Interviewer: The site on this DUF3168 domain-containing protein from Roseibium combines an exposed strand edge, a patch of leucines and valines, and scattered charges. A binder has to satisfy backbone hydrogen bonds and cover nonpolar surface without stranding polar groups.

The target is: MSGPSAELALRKALLARLNGSGVLSAQMGPEGICDVPARGQAFPFLSLEALGSKPLLSDPSEGLVHDLRLQVLSRAPSRDEVLTLMEEASGQILDGALTLDGHHLVGLQLSGRSTALMRDGRTFRGVIELRAVTEPLV

The starting minibinder, 80 residues long, is: SNSPSVEVDPDGRTVTERYVDETKAGLNKILERWRKNALQELKAKGTLSPEERARIKRIKRVLKKLKKERKRAEEEEARQ

Predicted starting complex, target first:
Amino acid sequence: MSGPSAELALRKALLARLNGSGVLSAQMGPEGICDVPARGQAFPFLSLEALGSKPLLSDPSEGLVHDLRLQVLSRAPSRDEVLTLMEEASGQILDGALTLDGHHLVGLQLSGRSTALMRDGRTFRGVIELRAVTEPLV
Amino acid sequence: SNSPSVEVDPDGRTVTERYVDETKAGLNKILERWRKNALQELKAKGTLSPEERARIKRIKRVLKKLKKERKRAEEEEARQ
């Protein structure tokens, strides 16, 4: 009866999908796609910045809506690298159904993205916003 | 509407693209579409497992609730 929460299952599936990309792994290295970046994390890297979930209707058994935010950080001389990595990550996430442990992924879409030069004048931050709907298997 | 829009911060440091209607009506339309798509995919398989048949029933129930909520919202808007 018990299994992982929809939030945990979704988080794990997203990171696994991104870690399974040979293209992203070659560009970021084996530790560059992470949940929480380590102190001194090498650039560029991608991490899951936030995940929020709420019931689809009135009862979680009817499904959950999730809003997620991923970030990509880059120290390249222009925003070209962060834009390229965002496009690759978005493509990997949306290229086929994700398998969630204990849940159906009803839908997943790119809801927005943004880029900014951070206050240090050196780091570009890309944000990928996603919206997902899940329902329990049983 | 799912048309993207692009904003540039006046100082040029931030570029934002938004791809979805974030209103309640927009969210409800997306949710109905996704549930209809899932139902169509299951029906297209031909032979279904007992678990898949149970999922069809659940999807139909949720779709009925979502349509009812959208109809109620549209009627309330028309009264204003």

How does it sit?

Designer: Its second strand pairs with the target strand running from S111 to L117. Its first helix covers the patch around target V106 and V133, and its second reaches target L57, E62 and E135. All structures and outcomes here are model predictions, untested by experiment. Each design is compared with the baseline, the best so far.

Interviewer: Binder R61, in the second helix, forms a salt bridge with target E62. Is predicted binding preserved, improved or reduced following R61H?

Designer: Preserved, and the baseline stays. Histidine only grazes E62, so that bridge seems dispensable, perhaps because binder K65 also pairs with that glutamate.

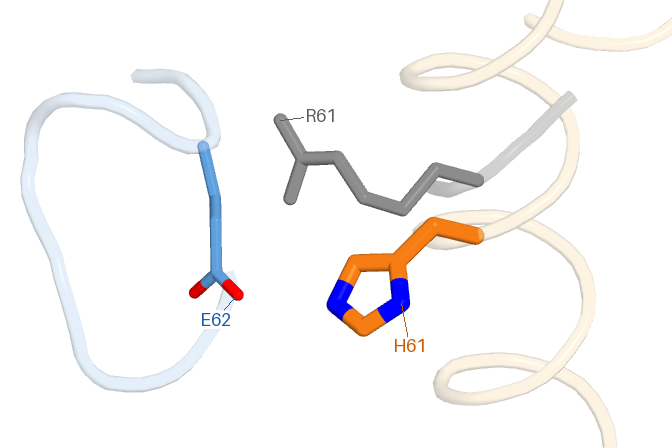
R61H beside target E62, with the old side chain gray, the new one orange and target residues blue, as in all the close-ups. The close-ups each come from a single predicted structure, whose polar contacts are dashed; some don't hold up in repeat predictions, and the text doesn't count them.

Interviewer: In the first helix, binder I30 rests against target Q109, and L31 against target L56 and V133. Do I30L and L31Y together help or harm predicted binding?

Designer: They help greatly, and this becomes the baseline. L30 still meets Q109, while Y31 keeps the leucine's partners and adds target V65 and R131. Binder E22 also gains a salt bridge with R131, and binder L66 reaches L56. The larger ring plausibly fills the patch better, though neither change is tried alone.

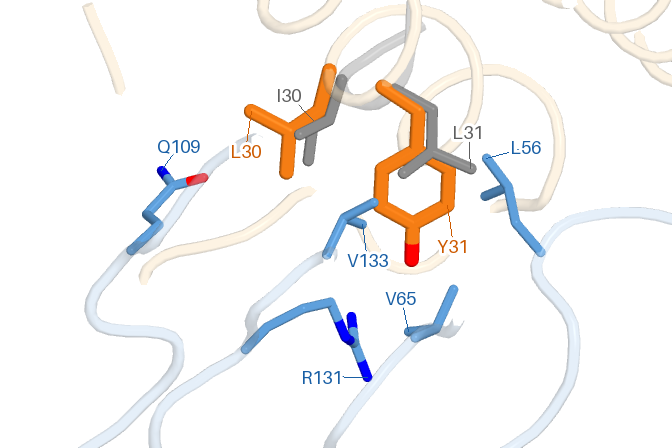
L31Y and I30L with target L56, V65, Q109, R131 and V133.

Interviewer: Binder L30 lies against target Q109, and E69, in the second helix, brushes target L57. Can L30V with E69M be regarded as beneficial?

Designer: No, the pair is predicted to be detrimental. Valine hardly reaches Q109, and methionine does no more than brush L57. The binder shifts, losing the backbone pairing of its V15 with target T115. Valine is shorter and less suited to helices, which may contribute, but the effects can't be separated.

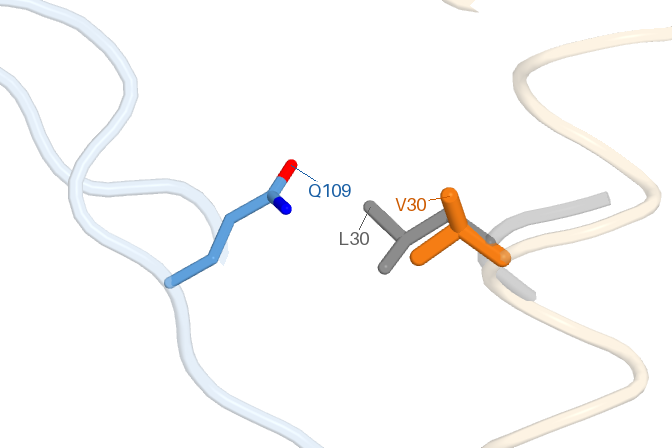
L30V beside target Q109.

Interviewer: Binder E17, on the pairing strand, makes both a backbone hydrogen bond and a salt bridge with target R113. Does E17I make a better or worse binder in the model?

Designer: Neither; it stays comparable and isn't kept. Isoleucine gives up the bridge but retains the backbone bond. It also suits strands, which may offset the lost charge.

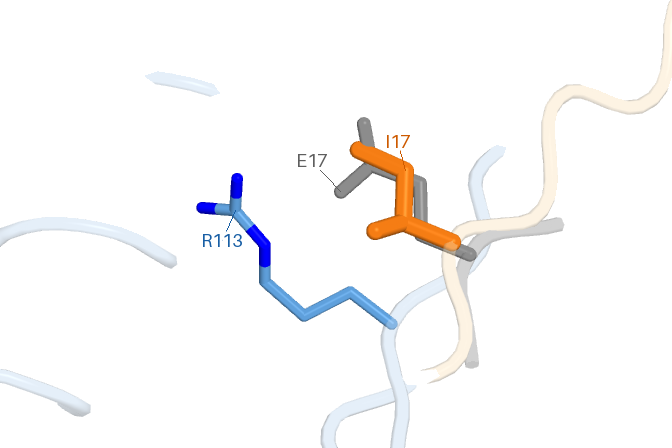
E17I beside target R113.

Interviewer: Binder V20, in the loop after that strand, touches target S111. Binder R55, in the second helix, lies against target H104 and pairs with target E135. Do V20S and R55Q give the target a stronger partner than the baseline?

Designer: No, a weaker one is predicted, in a different pose. Serine has no lasting contact, and glutamine just skims H104, with no charge to offer E135. Either loss might loosen the binder's placement.

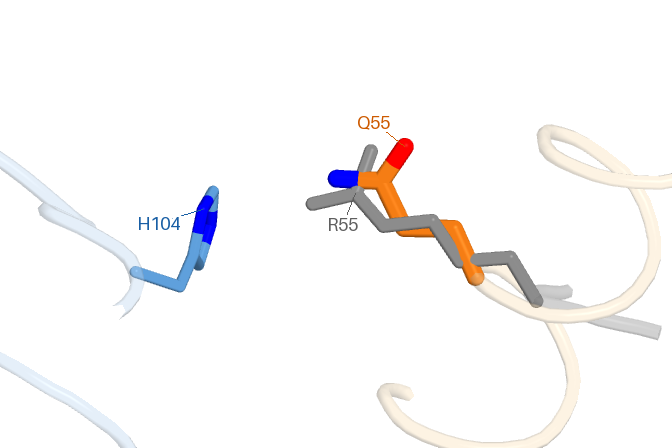
R55Q near target H104, with the old binder laid onto the new pose.

Interviewer: Take binder E17 again, bridged to target R113, and binder V62, which sits against target E62 from the second helix. Are E17W and V62Y likely to hurt the interaction?

Designer: Yes, they are predicted to hurt it. W17 keeps the backbone bond and lies over target R113 and S114. Y62 meets target L56 and L57, but binder L66 loses both, and binder W34 loses target V106. The new bulk may displace useful packing, though I can't blame either change alone.

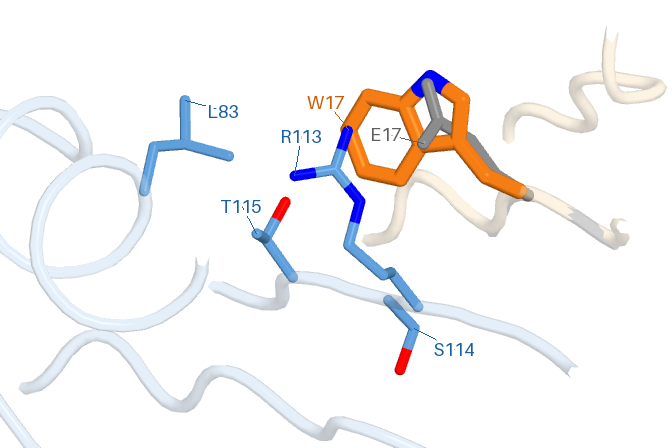
E17W with target L83, R113, S114 and T115.

Interviewer: Binder W34, in the first helix, covers target V106, G107, L108, Q109 and V133. Is predicted binding preserved, improved or reduced with W34Y plus E17A, at the glutamate that pairs with target R113?

Designer: Sharply reduced. A17 keeps only the backbone bond. Y34 hydrogen-bonds to Q109 but loses L108. Since E17I tolerates losing the bridge, I suspect the tyrosine, whose hydroxyl may suit this largely nonpolar spot poorly. Alanine's weaker preference for strands could matter too.

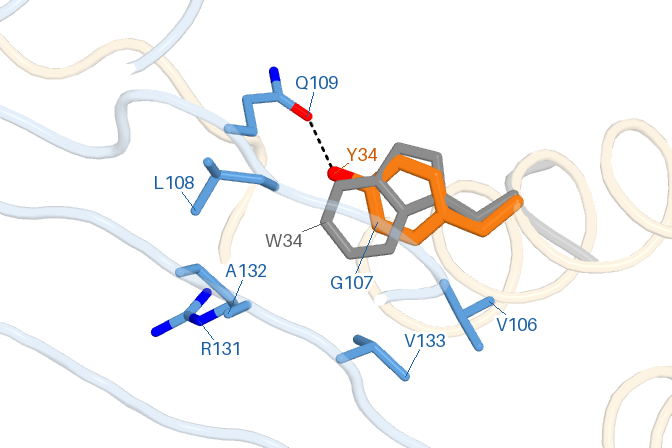
W34Y with target V106 to Q109 and R131 to V133.

Interviewer: With W34 on that same patch and binder L66 against target L56 and L57 from the second helix, do W34H and L66M help or harm?

Designer: They harm predicted binding badly. The model finds no reliable placement for the binder, so there are no new contacts to interpret. A polar ring on that patch could be costly, but L66M may share the blame.

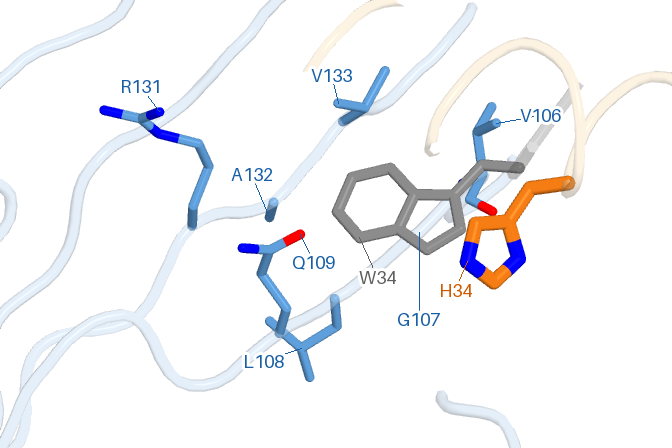
W34H with target V106 to Q109 and R131 to V133.

Interviewer: Binder T14, on the pairing strand, touches target A116. Can T14D be considered beneficial?

Designer: No, it is predicted to be inconsequential. Aspartate touches A116 as well, and its charge apparently brings little gain or cost.

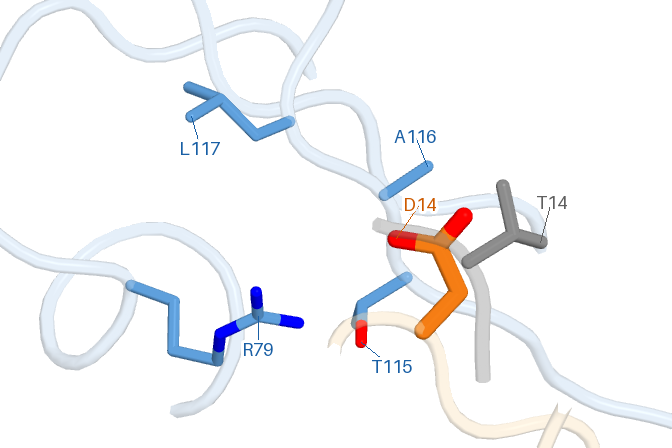
T14D with target R79, T115, A116 and L117.

Interviewer: And T14Y, replacing that same threonine beside target A116: a better or worse binder?

Designer: Neither; the prediction is comparable and the baseline stands. Tyrosine also meets A116. With both an acid and a large ring tolerated, the position is probably fairly exposed.

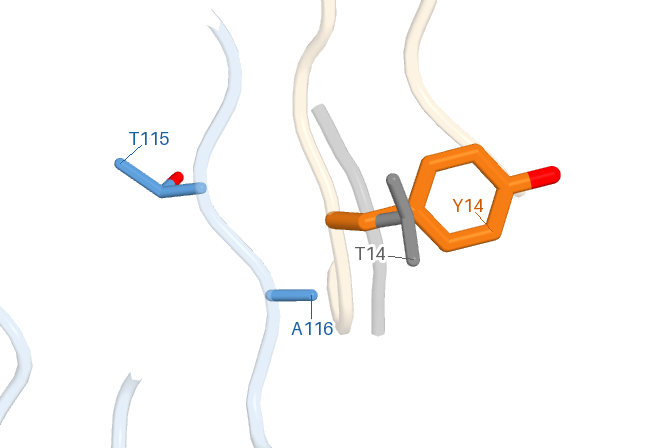
T14Y with target T115 and A116.

Interviewer: Back to binder W34, spread over target V106 to Q109 and V133. Does W34M give the target a stronger partner?

Designer: Yes, a stronger one in the model, and it becomes the baseline. Methionine touches less, just G107, L108 and V133, so the extent of contact doesn't explain it. A flexible, nonpolar chain may settle into this surface more easily than the rings tried here.

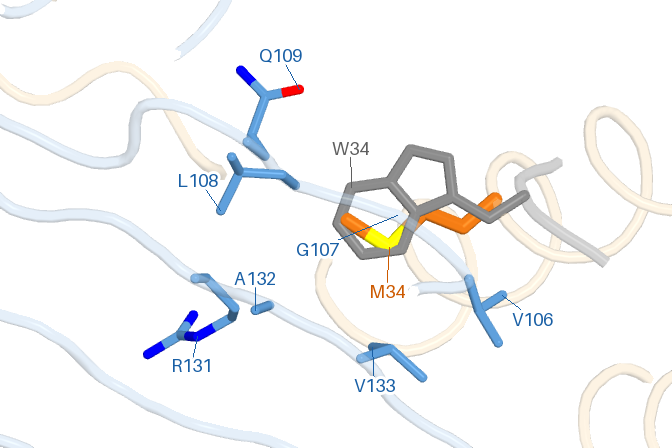
W34M with target V106 to Q109 and R131 to V133.

Interviewer: Binder A38 lightly touches target V106 from the first helix, and R58 skims target P136, L137 and V138 from the second. Are A38S and R58W likely to hurt?

Designer: Yes, the prediction worsens. Serine stays marginal at V106, while tryptophan lies against target S61 and E62. Binder R35 and V62 both lose their contacts with E62. The ring may crowd that region, although serine could also weaken its helix.

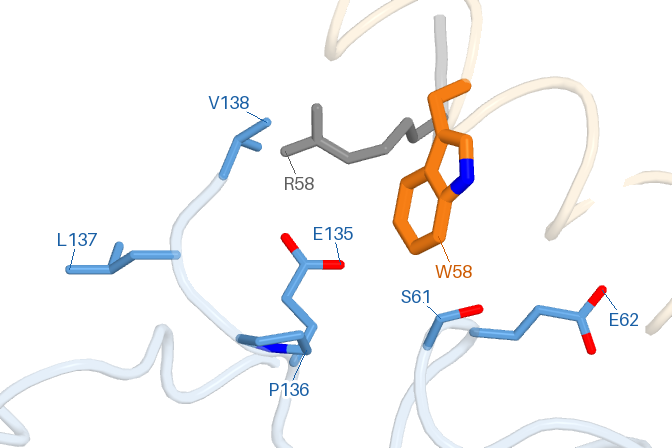
R58W with target S61, E62 and E135 to V138.

Interviewer: Binder R35, in the first helix, touches target V106, hydrogen-bonds to the backbone of target E62 and forms a salt bridge with target E135. Is predicted binding preserved, improved or reduced following R35H?

Designer: Improved, making this the baseline. Histidine keeps only V106. Elsewhere, binder R55 settles against E135, binder Y31 hydrogen-bonds to target R131, and the backbone of binder G12 bonds to target R79. A compact residue may let its neighbours seat better, but the contacts don't settle why it outweighs the lost bonds.

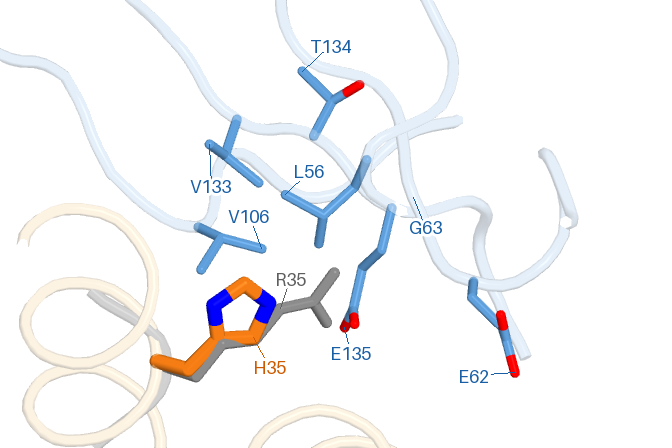
R35H with target L56, E62, G63, V106 and V133 to E135.

Interviewer: Binder P4, in the first strand, makes no consistent target contact, and L27, in the first helix, leans on target R131. Do P4L and L27Q help or harm?

Designer: They help in the prediction, and both carry forward. L4 remains off the interface, and Q27 only grazes target K54 and R131, so contacts don't explain the gain. Removing proline might steady the strand, or glutamine might suit the charged surroundings.

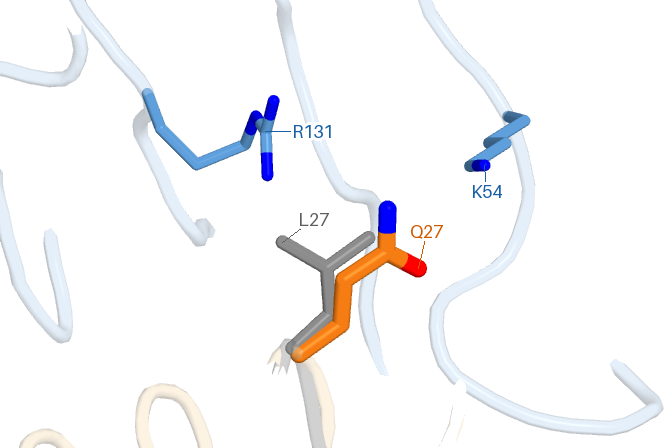
L27Q with target K54 and R131.

Interviewer: Binder V15 pairs through its backbone with target T115, while P50, in the second helix, is clear of the target. Can V15I with P50K be regarded as beneficial?

Designer: No, the modelled effect is negligible, and neither is kept. Isoleucine retains the pairing and reaches target R79, while lysine stays off the interface. Both valine and isoleucine suit a strand, which may be what counts.

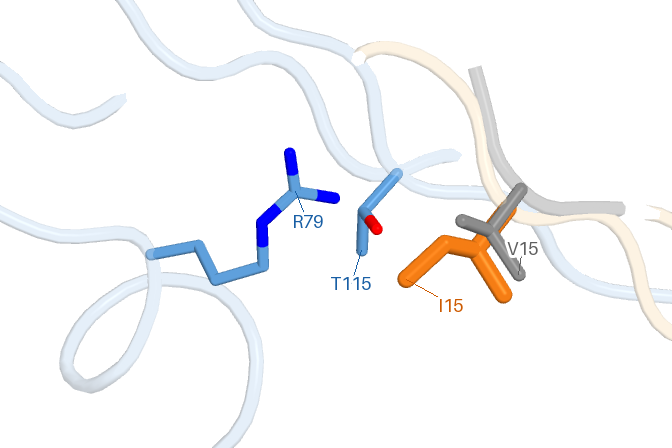
V15I with target R79 and T115.

Interviewer: Now combine V15I, at that pairing with target T115, with R58K, where the binder's arginine skims target E135 to V138. A better or worse binder?

Designer: Neither; predicted binding stays comparable, so the baseline holds. I15 keeps the pairing. K58 touches E135 and hydrogen-bonds to the backbone of target S61, but these peripheral contacts seem to add little.

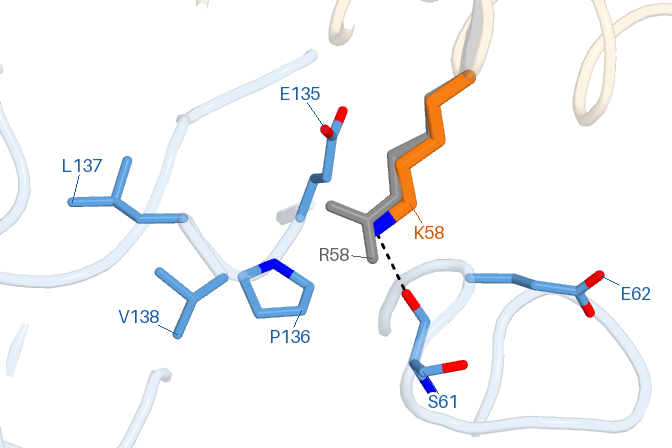
R58K with target S61, E62 and E135 to V138.

Interviewer: Which design comes out best overall?

Designer: The one carrying P4L, L27Q, I30L, L31Y, W34M and R35H. It is predicted to bind far better than the start, with a confidently modelled interface.

Its sequence is: SNSLSVEVDPDGRTVTERYVDETKAGQNKLYERMHKNALQELKAKGTLSPEERARIKRIKRVLKKLKKERKRAEEEEARQ

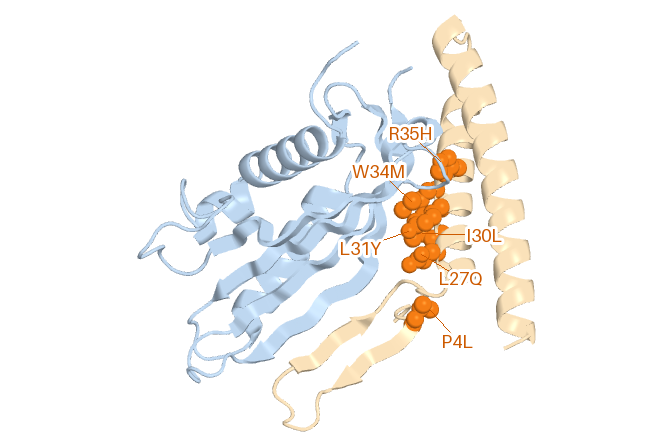
The final complex, with the target pale blue, the binder pale orange and side chains that differ from the start as orange spheres.

Interviewer: So what does this target want from a binder?

Designer: The predictions favor a binder strand, here positions 13 to 19, paired through its backbone with target S111 to L117. Side chains are fairly free at 14, and isoleucine is tolerated at 15 and 17.

On the first helix, they favor leucine at 30 against target Q109 together with tyrosine at 31 across target L56, V65, R131 and V133. Position 34 does best with flexible, nonpolar methionine over target G107, L108 and V133, and 35 prefers histidine to arginine beside target V106. The best design also keeps binder L66 on target L56 and L57, and R55 paired with target E135, though neither is changed alone. The salt bridges from binder 17, 35 and 61 each appear expendable.

Avoid polar rings at 34, bulky aromatics at 58 or 62, a shorter side chain at 30, and losing V20 and R55 together, bearing in mind that each of those warnings comes from paired changes.